# Designing a minibinder for a Mov34/MPN/PAD-1 family protein

The target is a Mov34/MPN/PAD-1 family protein from Alphaproteobacteria.

Target sequence: MIAFLANGGDELITLSAAAVVHMLAHRQLRAGDNEAGGQLFARLSAGRVDIEVATGPHPADRRSRFYFAPSRIHERREIRKLHRRGLHYVGDWHTHPQRIPLPSDLDLHNIREIFSQSRHAYAGILMVIVGQLEPPAGIYVGIANGYDVAALVPLPATEVDGVSPGKVDWGPR

Starting binder: MIIIYGELTYPDNEKGLKEVKEYLEKLEKIVKEAKKKGYKARAAATLFDDDDSDDDDEKIALVWTLVIE

The predicted pose of the binder on its target:
Amino acid sequence: MIAFLANGGDELITLSAAAVVHMLAHRQLRAGDNEAGGQLFARLSAGRVDIEVATGPHPADRRSRFYFAPSRIHERREIRKLHRRGLHYVGDWHTHPQRIPLPSDLDLHNIREIFSQSRHAYAGILMVIVGQLEPPAGIYVGIANGYDVAALVPLPATEVDGVSPGKVDWGPR
Amino acid sequence: MIIIYGELTYPDNEKGLKEVKEYLEKLEKIVKEAKKKGYKARAAATLFDDDDSDDDDEKIALVWTLVIE
């Protein structure tokens, strides 16, 4: 499990071990490995976003070493299916063939578009990029909130065991 | 703890988008009222196209979650 504080420390975001293992299994460690990606789904509470599921890649996705285009049909089906299980769509993940991943200009543009089209309900949309190194160095997490994409810093392992977001909620949108 | 969630479908036009906006404002009002009463609360919603092709049946879907603790 990897945890982050967002919204000025008022929100705890966690990546479950299962979600991390799934994404790491698709790392681009060799020259022939294609870019992989999918969607992120979380169980929500007033001060927490607990990401339990990372989906994808799907066989219908178009993929190359530097390109990932998800099937929109599978994306929509996932959002509905997982929502009926109490899991809300909160963002996307994909891989980079870099040791320490950084978002490209295209990544930044795409996540801003997703946030804009979602319109009204999030503090932000998450973007997770998985590089070649082990977490935390090999993982980038950013949040898009309309005007910019802010990188989140992972909590140290010792703080994760004791961290509570306190009394803060996500606030009205 | 109360967790409520649902799905709504609207036409993909200005009228449907107005109805989505009104529903989101309703959710925000519920969250605000719950907080005034001393609860912790949040809402989340995702809006997405409910049409897989260029067919004339253009719709949008709204999935939402409301938490009051």

Every structure and change in binding described here is predicted, not measured.

## Design 1

Q: The starting binder is the reference, the best design so far. How do the replacements T46M, in strand 2, and D51A, in a loop, affect it?

A: They are predicted to be very harmful. Binder Thr46 hydrogen-bonds to target His88, whereas methionine lacks the hydroxyl and lies against target Tyr89 and Ser118. Binder position 51 trades a backbone hydrogen bond with target Arg76 for contact with Ile73. These lost bonds may outweigh new salt bridges to target Arg76 and Arg80.

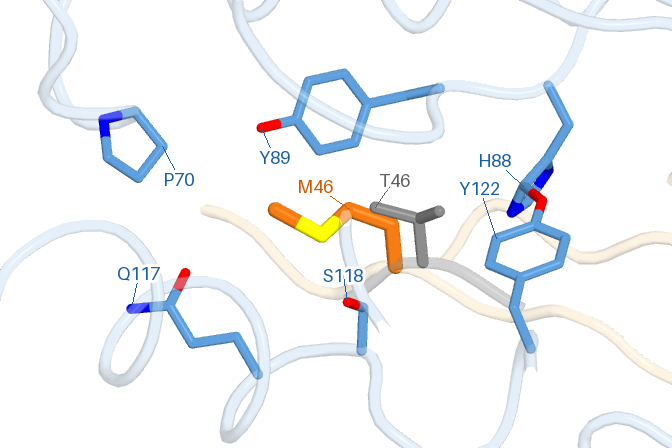
T46M, with the old side chain gray, the new one orange, and target residues including His88, Tyr89 and Ser118 blue. Here and below, any dashes link polar atoms that lie close in one sampled model; the text follows the consensus of the predictions, so the two can differ.

## Design 2

Q: What happens with Y5N, R42E and V63P, in strands 1, 2 and 3?

A: The design scores far below the reference, with no reliably modelled pose. In the reference, binder Tyr5 and Val63 touch target His83, and binder Arg42 forms a salt bridge with target Glu11. Glutamate could repel that partner, and proline could distort strand 3.

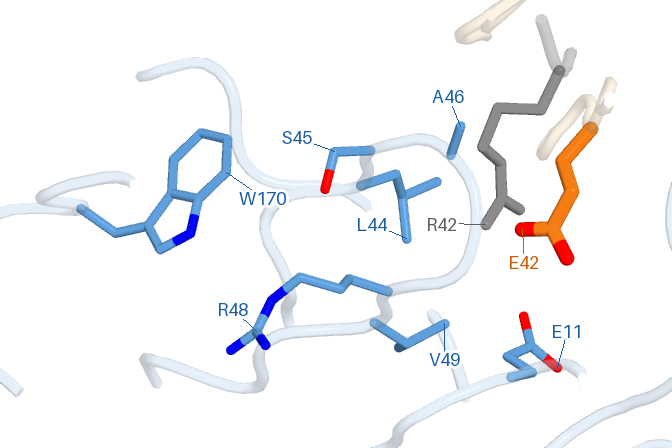
R42E beside target Glu11, Leu44, Ser45 and Ala46.

## Design 3

Q: How does A44P in strand 2 fare alongside D51S in the loop?

A: This pair is predicted to be strongly harmful. Like the alanine it replaces, binder Pro44 touches target His88, and it adds Leu44, Ala121 and Tyr122. Binder Ser51 keeps the backbone bond to target Arg76. However, binder Arg42 stops packing against target Ser45 and Ala46, suggesting that proline disturbs the strand.

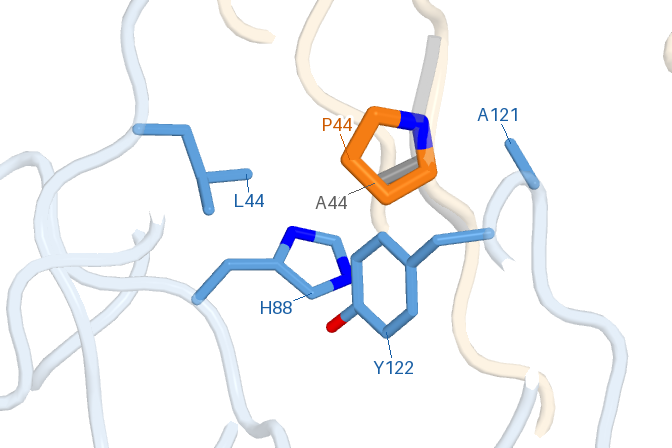
A44P among target Leu44, His88, Ala121 and Tyr122.

## Design 4

Q: What about A45N in strand 2, with A61Y and E69R in strand 3?

A: Together they score far below the reference, and the binder's placement is uncertain. Previously, both alanines only grazed the target, while binder Glu69 hydrogen-bonded to the backbone of target Ala46. Crowding by the larger side chains or the charge reversal could be responsible.

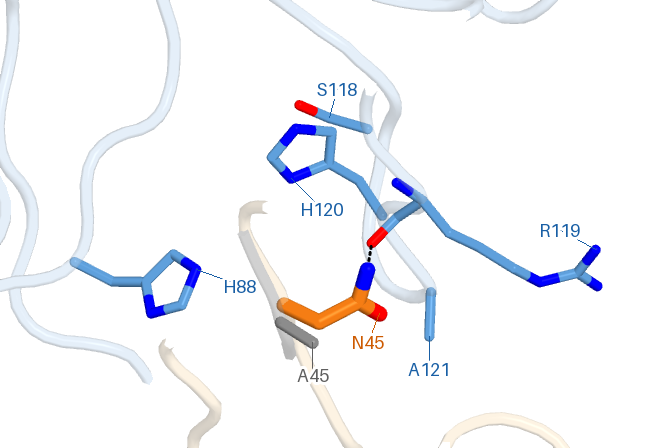
A45N near target His88, Ser118 and Ala121.

## Design 5

Q: Suppose the helix takes L24A, and strand 2 takes R42Y and D49N. What follows?

A: The replacements are predicted to be very harmful, and no dependable pose emerges. They shorten the leucine that touches target His120 and remove the charges paired with target Glu11 and Arg72. Any of these losses might matter.

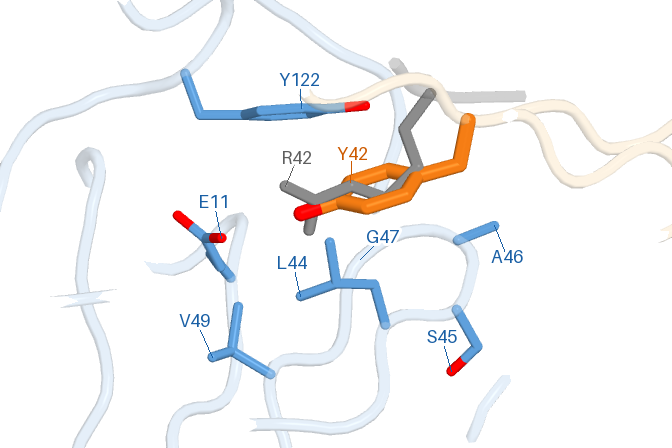
R42Y with target Glu11, Leu44 and Ser45.

## Design 6

Q: What do the polar replacements L24T, in the helix, and R42N, in strand 2, do?

A: They score below the reference. Binder position 24 loses its hold on target His120. Binder Asn42 hydrogen-bonds to target Glu11 and the Ser45 backbone, but a short, neutral side chain may be a poor substitute for arginine's charge and packing.

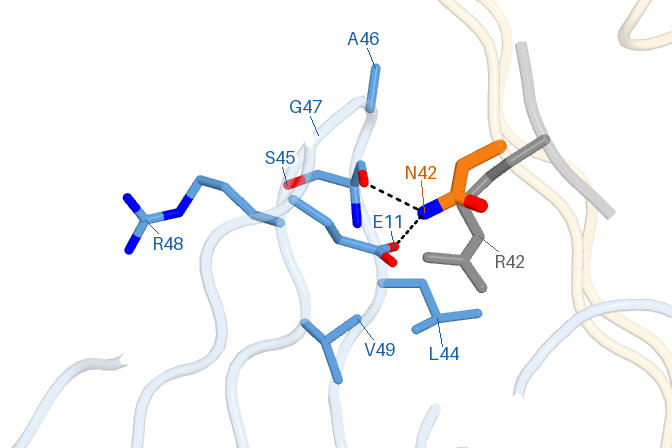
R42N near target Glu11 and Ser45.

## Design 7

Q: Where does R42M in strand 2, paired with V63Q in strand 3, leave the design?

A: It scores far below the reference and cannot be placed with confidence. Methionine retains much of arginine's length but has no charge for target Glu11. Glutamine puts a polar group where valine meets target His83. Either could contribute.

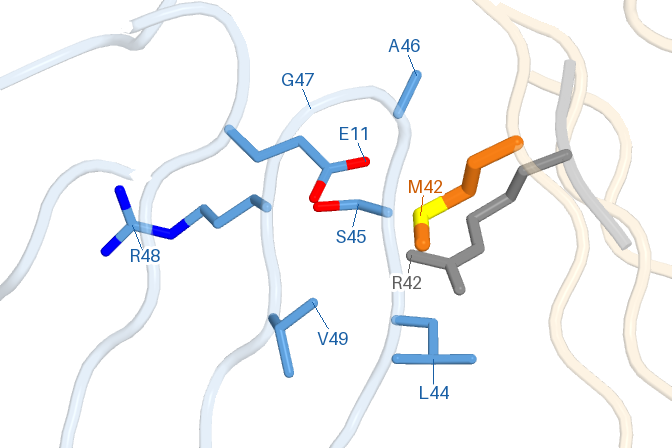
R42M alongside target Glu11, Leu44 and Ala46.

## Design 8

Q: What comes of Y5R in strand 1 and K40R in strand 2?

A: The pair is predicted to be helpful, and this design becomes the reference. Binder Arg5 keeps tyrosine's packing against target His83 and Gly86, though it loses the contact and hydrogen bond with Arg84. Binder position 40 moves from target Lys167 to Ala46. These contacts do not readily explain the gain, and neither replacement can be credited alone.

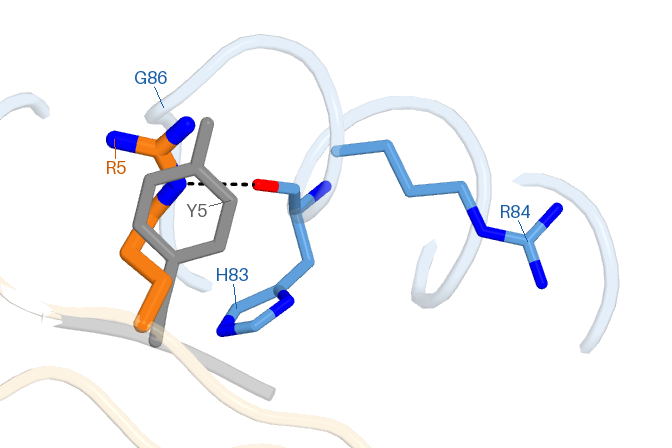
Y5R beside target His83, Arg84 and Gly86.

## Design 9

Q: How does this reference respond to A43S and L47H in strand 2, plus V67M in strand 3?

A: The combination is predicted to be harmful. Binder Ser43 newly brushes target Ala121, and binder Met67 adds target Leu44 to its Ser45 contact. Binder position 47 leaves target Arg119 for Ser118 and a hydrogen bond to the Gln117 backbone. Meanwhile, binder Thr46 loses its bond to target His88, which may cost more than these additions return.

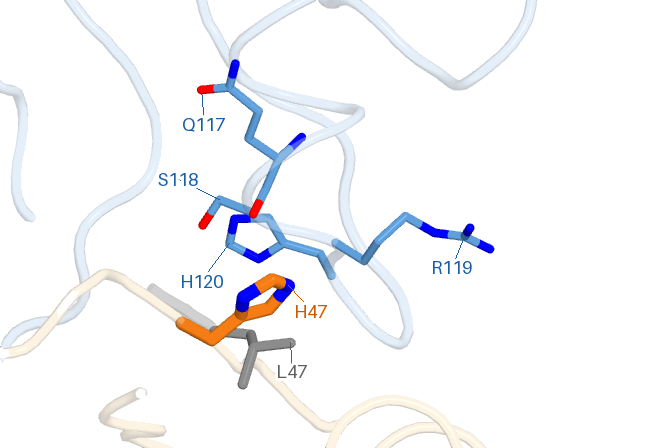
L47H with target Gln117, Ser118 and Arg119.

## Design 10

Q: What is the effect of R42K in strand 2 and D51G in the loop?

A: They are predicted to be harmless, scoring about level with the reference, which stays. Binder Lys42 preserves the salt bridge to target Glu11 and the hydrogen bonds to the Ser45 and Arg48 backbones, so either long, positive side chain seems to serve. Binder position 51 only skims target Arg76 before and after.

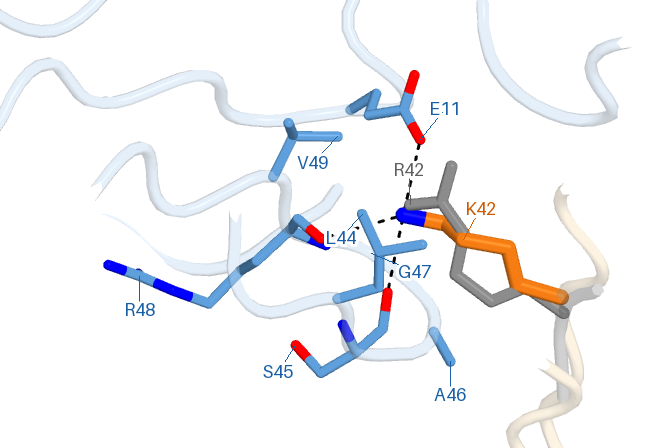
R42K near target Glu11, Ser45 and Arg48.

## Design 11

Q: How do R5E, R40K and E69R, in strands 1, 2 and 3, compare with the reference?

A: They score far below it, without a trustworthy pose. The charge flips beside target His83 and Gly86, and again where binder Glu69 bonds to target Ala46, while binder position 40 reverts to lysine. E69R also appears in design 4, making it a suspect, though it is never tested alone.

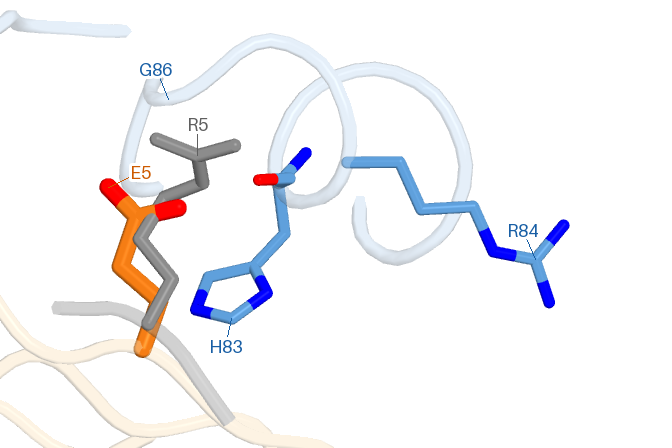
R5E next to target His83, Arg84 and Gly86.

## Design 12

Q: What if strand 2 takes L47Q and strand 3 takes V63Y?

A: The result scores below the reference. Binder Gln47 still touches target Arg119 and adds a backbone-to-backbone bond with Ser118. Binder Tyr63 keeps the contact with target His83 and hydrogen-bonds to Arg80. Yet binder Glu7 and Phe48 both lose hold of that arginine, so tyrosine may be displacing better partners.

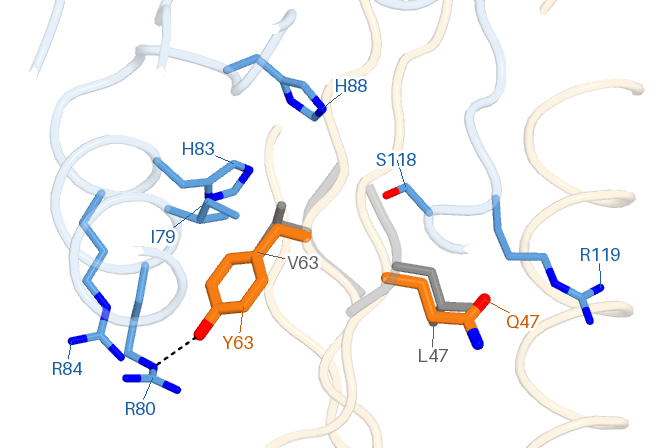
V63Y and L47Q with target Arg80, His83, Ser118 and Arg119.

## Design 13

Q: How does E7D in strand 1 work out with R40M and R42V in strand 2?

A: This set is predicted to be harmful. The shorter binder Asp7 keeps its salt bridge to target Arg80 but loses the one to Arg84. Binder Met40 still touches target Ala46. Binder Val42 packs against target Ser45 and Ala46 without arginine's hydrogen bonds or its bridge to Glu11. Lost charge pairing is a plausible cause.

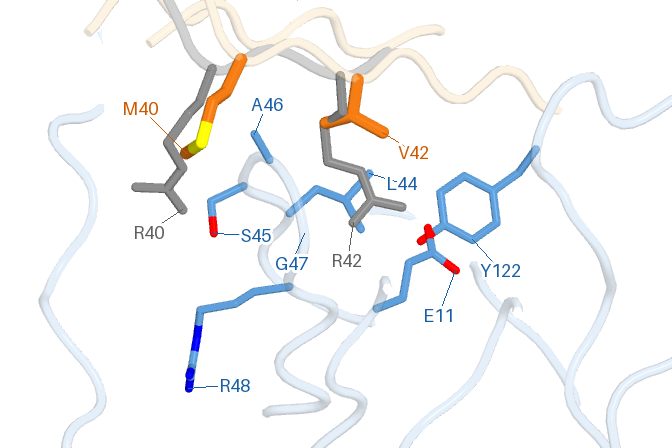
R42V and R40M beside target Glu11, Ser45 and Ala46.

## Design 14

Q: What about the hydrophobic replacements L24F in the helix, R42L in strand 2 and V67M in strand 3?

A: They are predicted to be severely harmful. Binder Phe24 gives up target His120 and hardly reaches Arg119. Binder Leu42 loses the bridge to target Glu11 and only grazes Leu44 and Ser45. Binder Met67 touches target Ala46 as well as Ser45, apparently too little to compensate.

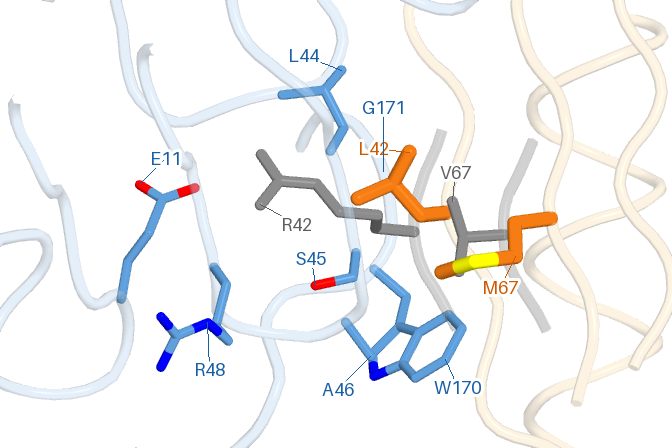
R42L and V67M near target Glu11, Leu44, Ser45 and Ala46.

## Design 15

Q: What results from I2K and I4K in strand 1, with D49P at the end of strand 2?

A: The design scores above the reference and takes its place. Binder positions 2 and 4 have no lasting target contact before or after. Binder Pro49 rests against target Arg76, giving up aspartate's backbone bond there and its salt bridge to Arg72. The contacts do not account for the gain. Proline might steady the entrance to the loop, or the lysines might suit solvent better.

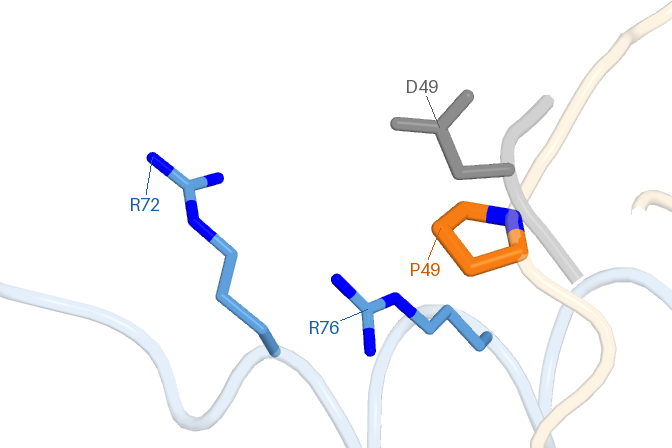
D49P with target Arg72 and Arg76.

## Design 16

Q: How does G6L in strand 1 fare with A41V and A44K in strand 2?

A: This design scores far below the reference, and its pose is unresolved. In the reference, binder Gly6 and Ala41 lightly touch target His83 and Ala46, respectively, while binder Ala44 sits against target His88. All three replacements add bulk where there may be little room.

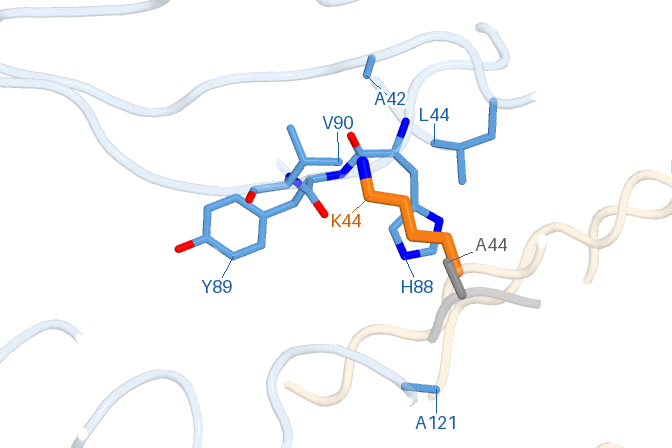
A44K, laid onto the earlier design's pose, near target Leu44, His88 and Tyr89.

## What this target wants from a binder

The best design is design 15, which carries I2K, I4K, Y5R, K40R and D49P. It scores far above the start, with a confidently predicted interface.

Final binder: MKIKRGELTYPDNEKGLKEVKEYLEKLEKIVKEAKKKGYRARAAATLFPDDDSDDDDEKIALVWTLVIE

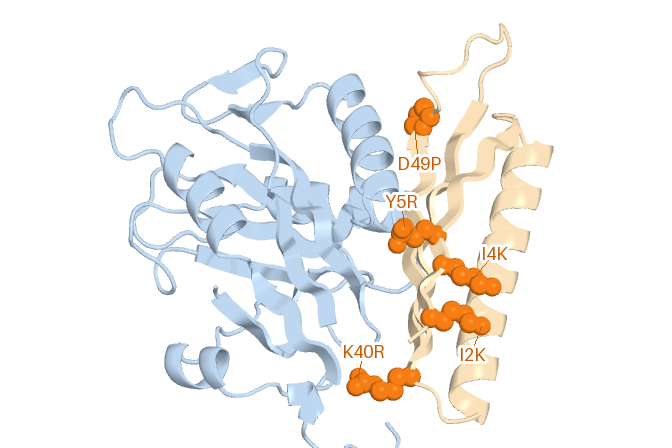
The final complex, with the target pale blue, the binder pale orange and the side chains that differ from the start as orange spheres.

Because the replacements come in groups, preferences at single positions are inferences. Most consistently, the predictions favor arginine or lysine at binder position 42, facing target Glu11. Every design with anything else there scores below its reference.

Around target His88, they favor a small binder Ala44 and the hydrogen-bonding hydroxyls of binder Thr46 and Thr65. The target helix bearing Arg76, Arg80 and Arg84 is met by the binder's acidic Glu7 and Asp50, with packing from binder Phe48 and Pro49. Target His83 is met by binder Arg5, a compact Val63 and the Trp64 backbone, while binder Glu69 bonds to the backbone of target Ala46.

The predictions disfavor designs with proline at binder positions 44 or 63, added bulk at 44 or 63, or reversed charges at 5 and 69. They also favor preserving existing polar bonds over adding contacts that displace them.